The target is a PRC-barrel domain-containing protein from Streptomyces, possibly a single domain of it: MTDTKPSAAEPPAVGTAVVDTARGQVGEVRDVQYGHVYLRPFGGGREWPAEPGFVRTATPTEVLSAQVDR

The starting antibody Fv, numbered sequentially along each chain: VH: QVQLQQSGPEVVKPGASVKMSCKASGYTSTKHDIHWVRQKPGQGLDWIGYIIIHKGDTDYDEKFKGKATLTSDTSTSTAYMELSSLRSEDTAVYYCARYGGYGEGGPFFYYWGQGTLVTVSS VL: DIVMTQSPDSLAVSLGERVTMNCKSSQSLFFSINNKNYLAWYQQKPGQSPKLLIYWASTRASGVPDRFSGSGSGTDFTLTISSVQAEDVAVYYCQQEMSGTTFGGGTKLEIK

Predicted starting complex, target first:
Amino acid sequence: MTDTKPSAAEPPAVGTAVVDTARGQVGEVRDVQYGHVYLRPFGGGREWPAEPGFVRTATPTEVLSAQVDR
Amino acid sequence: QVQLQQSGPEVVKPGASVKMSCKASGYTSTKHDIHWVRQKPGQGLDWIGYIIIHKGDTDYDEKFKGKATLTSDTSTSTAYMELSSLRSEDTAVYYCARYGGYGEGGPFFYYWGQGTLVTVSS
Amino acid sequence: DIVMTQSPDSLAVSLGERVTMNCKSSQSLFFSINNKNYLAWYQQKPGQSPKLLIYWASTRASGVPDRFSGSGSGTDFTLTISSVQAEDVAVYYCQQEMSGTTFGGGTKLEIK
Repeated sequence: MTDTKPSAAEPPAVGTAVVDTARGQVGEVRDVQYGHVYLRPFGGGREWPAEPGFVRTATPTEVLSAQVDR
Repeated sequence: QVQLQQSGPEVVKPGASVKMSCKASGYTSTKHDIHWVRQKPGQGLDWIGYIIIHKGDTDYDEKFKGKATLTSDTSTSTAYMELSSLRSEDTAVYYCARYGGYGEGGPFFYYWGQGTLVTVSS
Repeated sequence: DIVMTQSPDSLAVSLGERVTMNCKSSQSLFFSINNKNYLAWYQQKPGQSPKLLIYWASTRASGVPDRFSGSGSGTDFTLTISSVQAEDVAVYYCQQEMSGTTFGGGTKLEIK
């Protein structure tokens, strides 16, 4: 059986503004480890692990709204 | 694989309401935004709004506020759109659509339902 | 609101010809935080739902043939089909996600 290349769901780059759609929360990618994407909320606070299947790149409106909310 | 299955066509009279459905299936289907898009006959695409199935959160384009109401049922992974006070100019195909993920499609409509034709006829 | 203007409204070409179509936005679609143009192209064949072809202005969606390419940045974008095939008969829409969601009016492609 030939190996399949593991590129179907490449992780987001560190620094990318994304949405965790399961939480409905915008965050900045800080790390990607062990099948999770670690996100930091805008405005600071504790990082949380997001499942890769629930992560998408944020729209500019979502990012700007998150930067205004404290 | 993600699929969006919409309810069948509707023929209604002016002044009536219609409620259509969009059932999401496949991996992670309930925890994504479901968007709705109108296409009048022979015309382009108009964004209506979205709903997050598992949370019920919604947002609408201004011109559809008061016309469209988005609801959801998490247990069936289904989003609903109700259109009220229908007029002949509301005759259109109504699509549900979903954003892609980070690795494919991003915040663009990678997944589409087959569309629901609503015909408003006197 | 961001207005999306497509040109031409329609065109007819012979099989194998190179086709370009244009999309212009009333405001920049470049978002510096993510370093991306929030612009996509869709293909809608007769009787079908739209299909995402190109996102981030120039990234082909999975399964889209290499003859489709997108280019441009800011306010001016182009979809190119390098060698038109019979199955490319469709209306092509551009779409922005920079501020809300807005589609262009479409460009209809026909084969002579």

All structures and binding changes described here are computed predictions rather than experimental observations.

The first step makes two swaps in CDR-H1, heavy-chain T28N and K31H. T28 lies against target F54, while K31 touches A22 and F54 and hydrogen-bonds to T21 through its backbone. Predicted binding is stronger, and the pair becomes the baseline. N28 keeps F54 and hydrogen-bonds to T21, and H31 rests on T21 and A22, although heavy-chain D33 loses its salt bridge to target R56. The new amide may suit the polar threonine, but neither swap is tested alone.

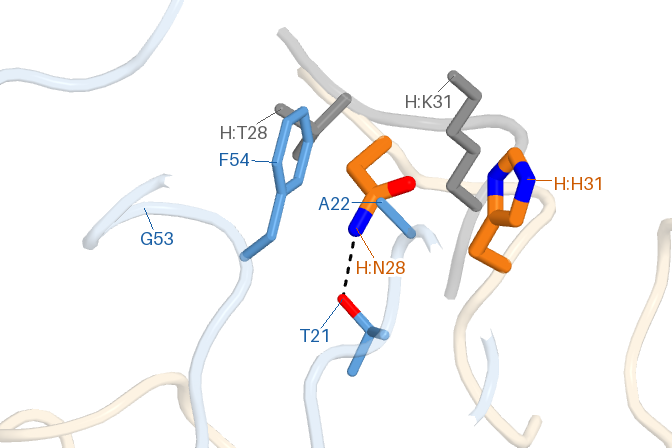
Heavy-chain T28N and K31H beside target T21, A22, G53 and F54, with old side chains gray, new ones orange and target residues blue. Each close-up shows one of several predicted models, with close polar atoms joined by dashes; a bond that most other predictions lack is treated as absent in the text.

Next come heavy-chain D33E, near the like-charged target E62, and light-chain M98Y in CDR-L3, where methionine rests on P60 of the target's helix. The predicted effect is strongly negative. The variant has no reliable docked arrangement, so contacts cannot show which swap is responsible.

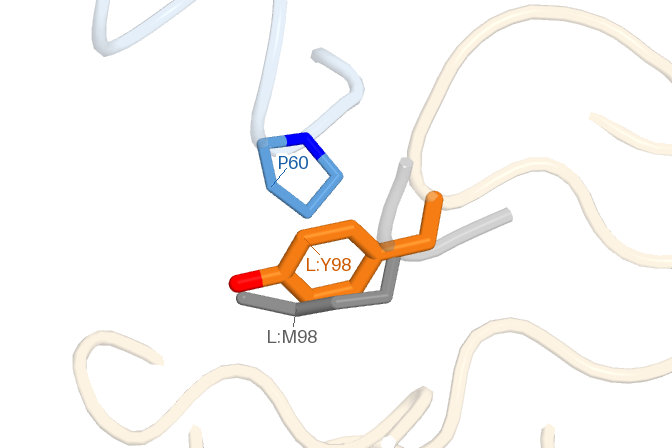
Light-chain M98Y with target P60.

Light-chain I33F, E97Q and M98Y are then tried together. I33, in CDR-L1, only grazes target G15, A17, V63 and Q67; E97 brushes T59 and P60; M98 sits on P60. This design comes out far behind in the prediction, again with an uncertain placement. Both such failures share M98Y, which suggests that a rigid ring fits poorly where flexible methionine meets the proline.

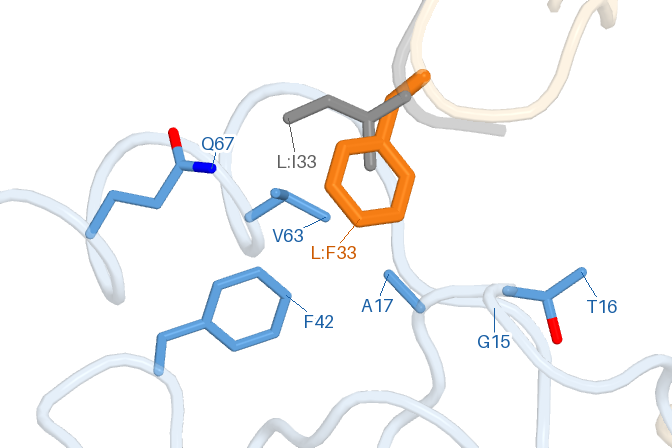
Light-chain I33F with target G15, T16, A17, F42, V63 and Q67.

The following step combines light-chain I33F with heavy-chain G101L and G103N in CDR-H3. I33 has only its faint contacts, G101 skims target V55 and R56, and G103 has no lasting partner. Predicted affinity is higher, and all three swaps join the baseline. F33 settles against A17, F42 and V63, L101 covers P6, G53 and F54, and N103 just reaches S7. Heavy-chain Y102 also gains packing on V55 and R56. Burying more nonpolar surface at two patches is a plausible cause, though the credit cannot be divided.

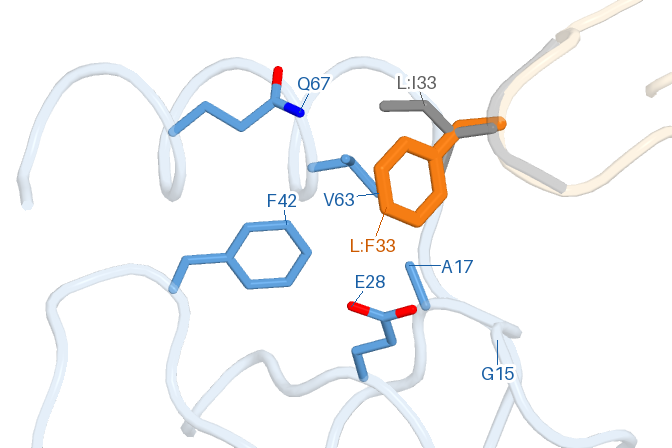
Light-chain I33F with target G15, A17, E28, F42, V63 and Q67.

Heavy-chain H32F and Y99L replace a histidine that touches target T21 and a tyrosine that lies against R56. Predicted binding is essentially unchanged, and the baseline stays. F32 spans T21, F54 and R56, and L99 still meets R56. However, light-chain N34 and Y38 lose their hydrogen bonds to the target backbone at A17 and A58, so gains and losses may cancel.

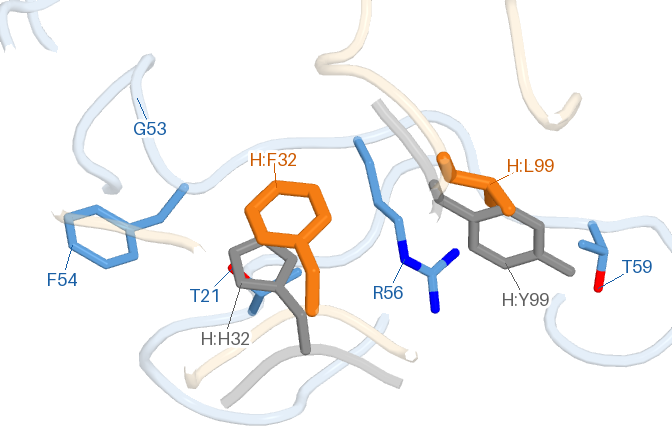
Heavy-chain H32F and Y99L with target T21, G53, F54, R56 and T59.

Heavy-chain P107I is next, along with light-chain F31Y and E97Y. P107 rests on target T57 and T59, F31 on P60 and V63, and E97 is marginally in contact with T59 and P60. Predicted affinity is much lower, and no dependable complex emerges. Removing proline could loosen CDR-H3, or the tyrosines could crowd the helix, but there are no contacts to confirm either idea.

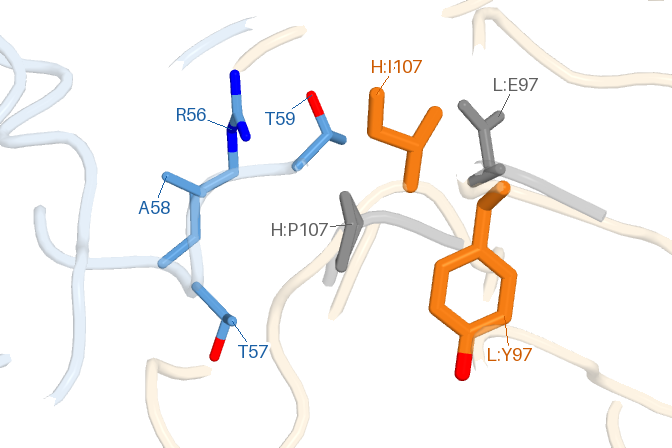
Heavy-chain P107I and light-chain E97Y with target R56, T57, A58 and T59.

Heavy-chain G106V puts a branched side chain where glycine brushes target R56 and T57, while light-chain F31L shrinks the residue lying on P60 and V63. The pair falls far behind in the prediction and cannot be placed with confidence. The loop may need glycine's flexibility, or the helix may need the flat ring.

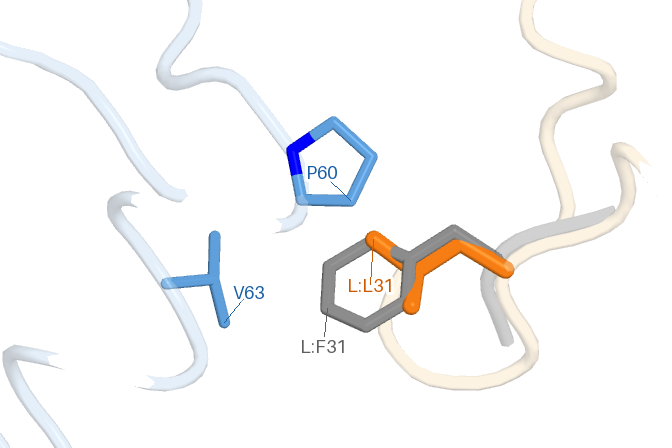
Light-chain F31L with target P60 and V63.

Heavy-chain L101P arrives with light-chain Y38F and E97Q. L101 covers target P6, G53 and F54; Y38 hydrogen-bonds to the A58 backbone and touches T59 and P60; E97 grazes those last two. Predicted binding is far weaker. P101 only brushes V55, and F38, lacking a hydroxyl, keeps just P60. Q97 now meets T59, but that probably cannot repay the lost packing and hydrogen bond.

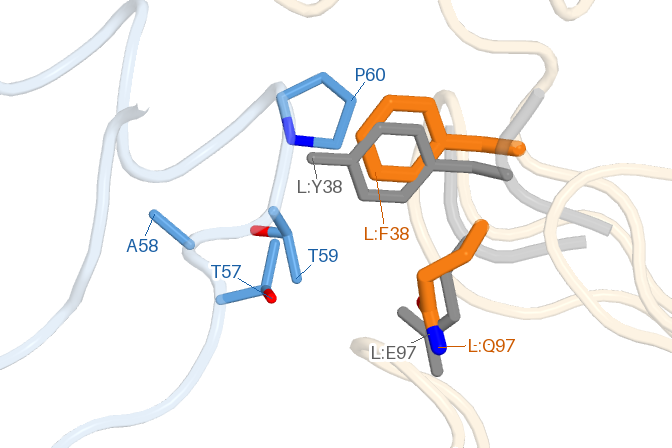
Light-chain Y38F and E97Q with target T57, A58, T59 and P60.

Two CDR-H3 swaps follow: heavy-chain Y99F, at the tyrosine on target R56, and L101Q, at the leucine on P6, G53 and F54. The predicted effect is negative. F99 holds R56 and adds T59, which heavy-chain P107 gives up, while Q101 retains only G53. A polar amide is probably a poorer match than leucine for this nonpolar patch.

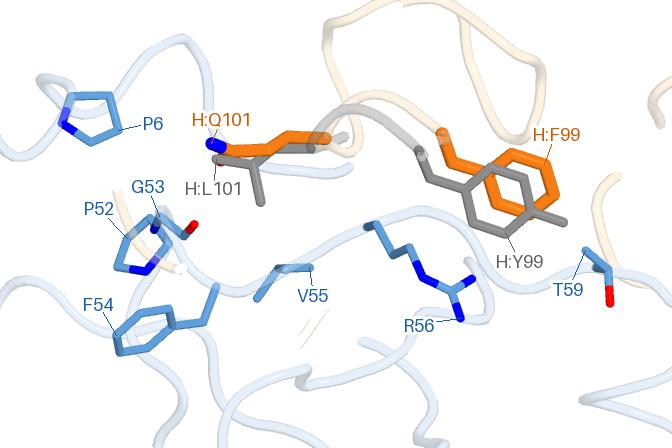
Heavy-chain L101Q and Y99F with target P6, P52, G53, F54, V55, R56 and T59.

Heavy-chain N103T alters a residue that just reaches target S7, and light-chain Y38L removes the tyrosine that meets A58, T59 and P60. Predicted affinity drops sharply. T103 finds A9 and E10, but L38 keeps only P60, and heavy-chain Y102 slips off R56. New contacts with a probably mobile N-terminal loop seem a poor trade for those nearer the centre of the site.

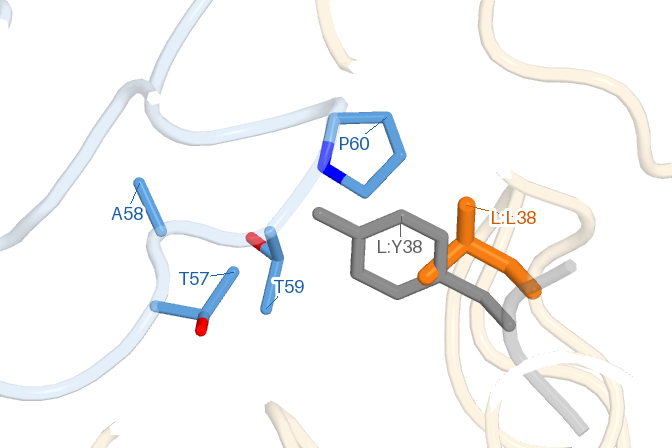
Light-chain Y38L with target T57, A58, T59 and P60.

The next step joins heavy-chain H31Q to light-chain N34W and W56L. H31 rests on target A22, N34 touches A17 and hydrogen-bonds to its backbone, and W56 in CDR-L2 lies on T57. The predicted effect is negative and large. Q31 only skims its neighbours, W34 trades the hydrogen bond for packing on T16 and T57, and L56 has no steady partner. Each swap gives something up, so all three may contribute.

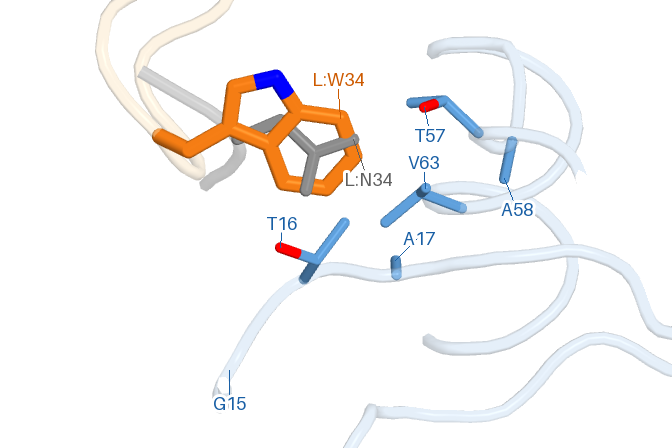
Light-chain N34W with target G15, T16, A17, T57, A58 and V63.

Heavy-chain N103Y enlarges the residue near target S7, and light-chain Y38H puts a smaller ring at the contact with A58, T59 and P60. The design comes out behind in the prediction. Y103 spreads over A8, P11, P12 and P52, but neighbouring Y102 loses its packing on E10 and R56, and H38 keeps only P60. Histidine can donate a hydrogen bond, yet it is probably too short to replace the tyrosine's bond to A58.

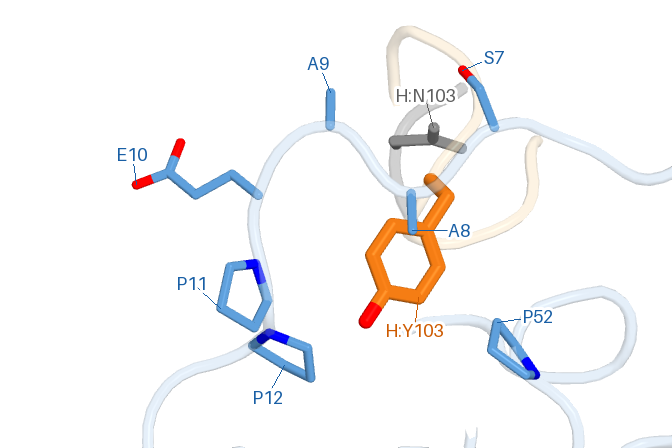
Heavy-chain N103Y with target S7, A8, A9, E10, P11, P12 and P52.

Heavy-chain G26M and light-chain S99F add bulk at the margins, where the old residues graze target D3 and T61 respectively. Predicted binding is weaker. M26 lies against D3, F99 finds no lasting contact, and light-chain N34 and Y38 lose their bonds to the target backbone. Those same losses accompanied the neutral H32F and Y99L step, so they do not fully explain this result.

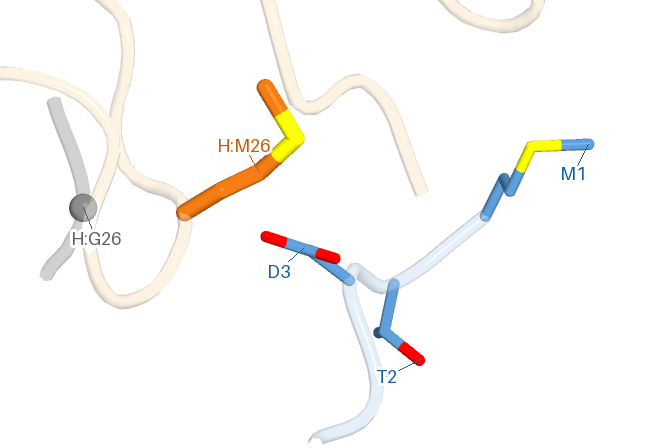
Heavy-chain G26M with target M1, T2 and D3.

Heavy-chain Y27S removes a ring that touches target D3, K5 and F54, and heavy-chain G106Q lengthens the residue skimming R56 and T57. Predicted affinity is far lower. Q106 packs against both and hydrogen-bonds to their backbone and to the T57 side chain, but S27 only brushes T4, and heavy-chain Y102 loses R56. The missing aromatic packing, or strain from replacing glycine, may outweigh the added bonds.

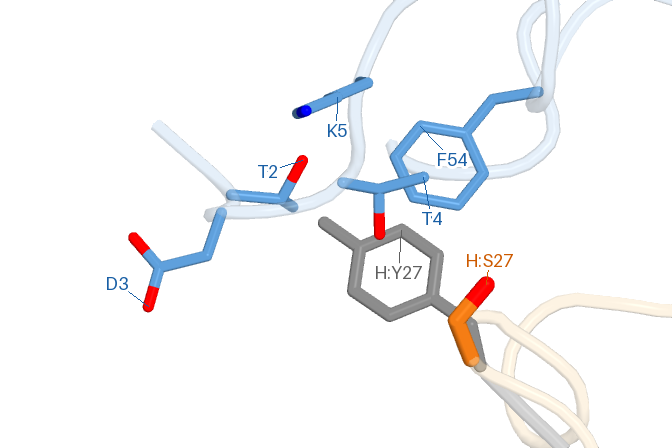
Heavy-chain Y27S with target T2, D3, T4, K5 and F54.

Heavy-chain N103F, near target S7, is combined with light-chain F31L and F33I. F31 lies on P60 and V63, and F33 on A17, F42 and V63. The prediction puts this variant far behind. F103 touches S7 and A8, but neither L31 nor I33 holds a steady contact. The smaller aliphatic side chains apparently cannot cover the surface around V63 as the two rings do.

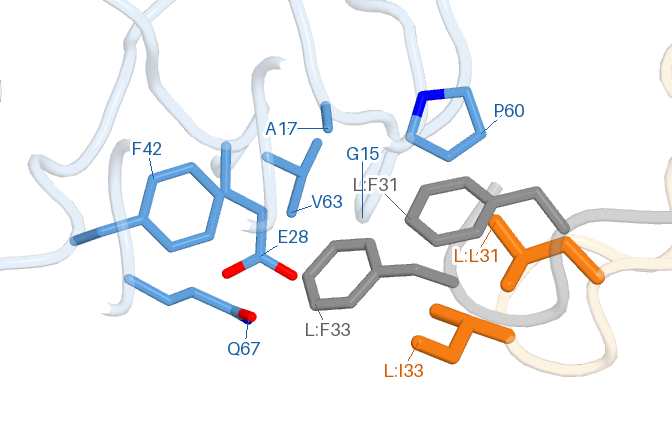
Light-chain F33I and F31L with target G15, A17, E28, F42, P60, V63 and Q67.

Heavy-chain G106D places an acid at the glycine beside target R56 and T57, while light-chain Y38F removes the hydroxyl that bonds to A58. The predicted effect is negative. D106 packs on R56 and T57 and hydrogen-bonds to T57, but F38 keeps only P60. Heavy-chain L101 also leaves G53, and Y102 loses its packing and backbone pairing with V55. A side chain at 106 may shift the loop away from the target strand.

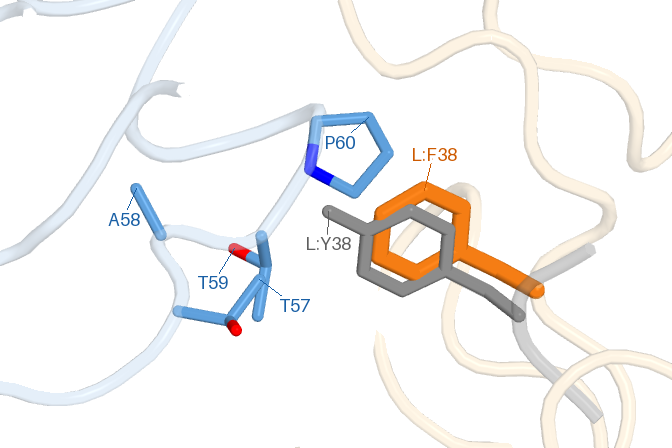
Light-chain Y38F with target T57, A58, T59 and P60.

Heavy-chain Y99D and G106R introduce opposite charges near target R56, which Y99 lies against and G106 brushes. Predicted binding is much weaker, with no trustworthy placement on the target. Although aspartate could in principle pair with R56, it gives up the ring, and the new arginine may repel R56 or distort the loop.

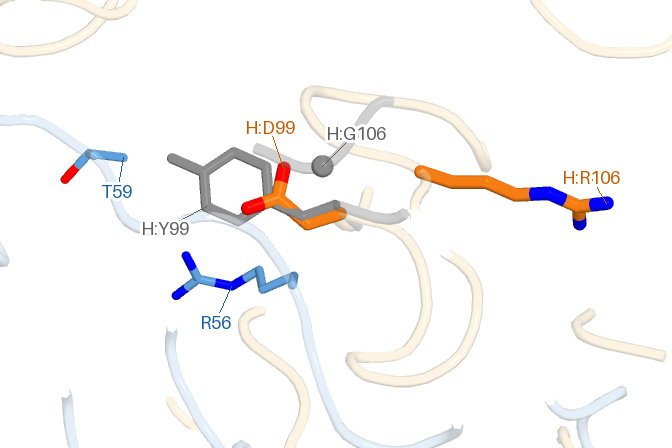
Heavy-chain Y99D and G106R near target R56 and T59, with the variant laid onto the baseline's pose.

Heavy-chain H32F is now paired with heavy-chain D33E. H32 touches target T21, and D33 sits near E62 without a salt bridge to R56. The pair comes out ahead in the prediction and becomes the baseline. F32 spans T21, F54 and R56, while E33 forms a salt bridge to R56 despite remaining near E62. The longer acid probably reaches the arginine more easily. Neither swap is isolated, but this result further implicates light-chain M98Y in the earlier failure of the design carrying D33E.

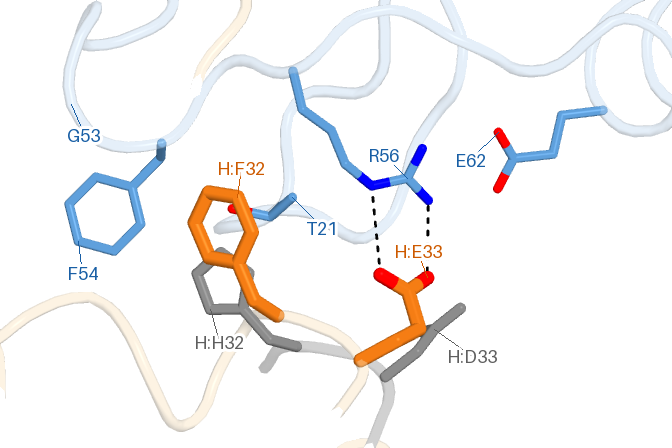
Heavy-chain H32F and D33E with target T21, G53, F54, R56 and E62.

This is the best design overall, with a confidently modelled interface and far stronger predicted binding than the start. It carries heavy-chain T28N, K31H, H32F, D33E, G101L and G103N, plus light-chain I33F: VH: QVQLQQSGPEVVKPGASVKMSCKASGYNSTHFEIHWVRQKPGQGLDWIGYIIIHKGDTDYDEKFKGKATLTSDTSTSTAYMELSSLRSEDTAVYYCARYGLYNEGGPFFYYWGQGTLVTVSS VL: DIVMTQSPDSLAVSLGERVTMNCKSSQSLFFSFNNKNYLAWYQQKPGQSPKLLIYWASTRASGVPDRFSGSGSGTDFTLTISSVQAEDVAVYYCQQEMSGTTFGGGTKLEIK

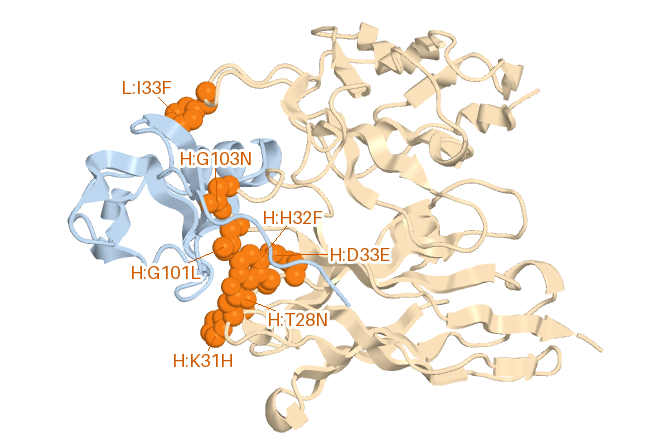
The whole final complex, with the target pale blue, the binder pale orange and side chains that differ from the start as orange spheres.

Against this target, the predictions favor surrounding R56 with heavy-chain rings at 32, 99 and 102 and a glutamate at 33, while Y102 pairs its backbone with target V55. The neighbouring T21, A22, G53 and F54 surface suits heavy-chain Y27, N28 and H31, with a nonpolar leucine at 101. On the light chain, they favor phenylalanines at 31 and 33 over the patch formed by target A17, F42, P60 and V63, methionine at 98 against P60, and tryptophan at 56 against T57. Light-chain N34 and Y38 supply hydrogen bonds to the target backbone at A17 and A58.

Because the swaps come in groups, the cautions are inferences. The predictions disfavor shrinking the light-chain phenylalanines, replacing light-chain Y38, putting tyrosine at light-chain 98, or exchanging heavy-chain L101 for proline or glutamine. Every design that replaces heavy-chain G106 falls behind, even when it adds hydrogen bonds, and extra contacts with the target's N-terminal stretch from heavy-chain 26 or 103 never make up for the losses that accompany them.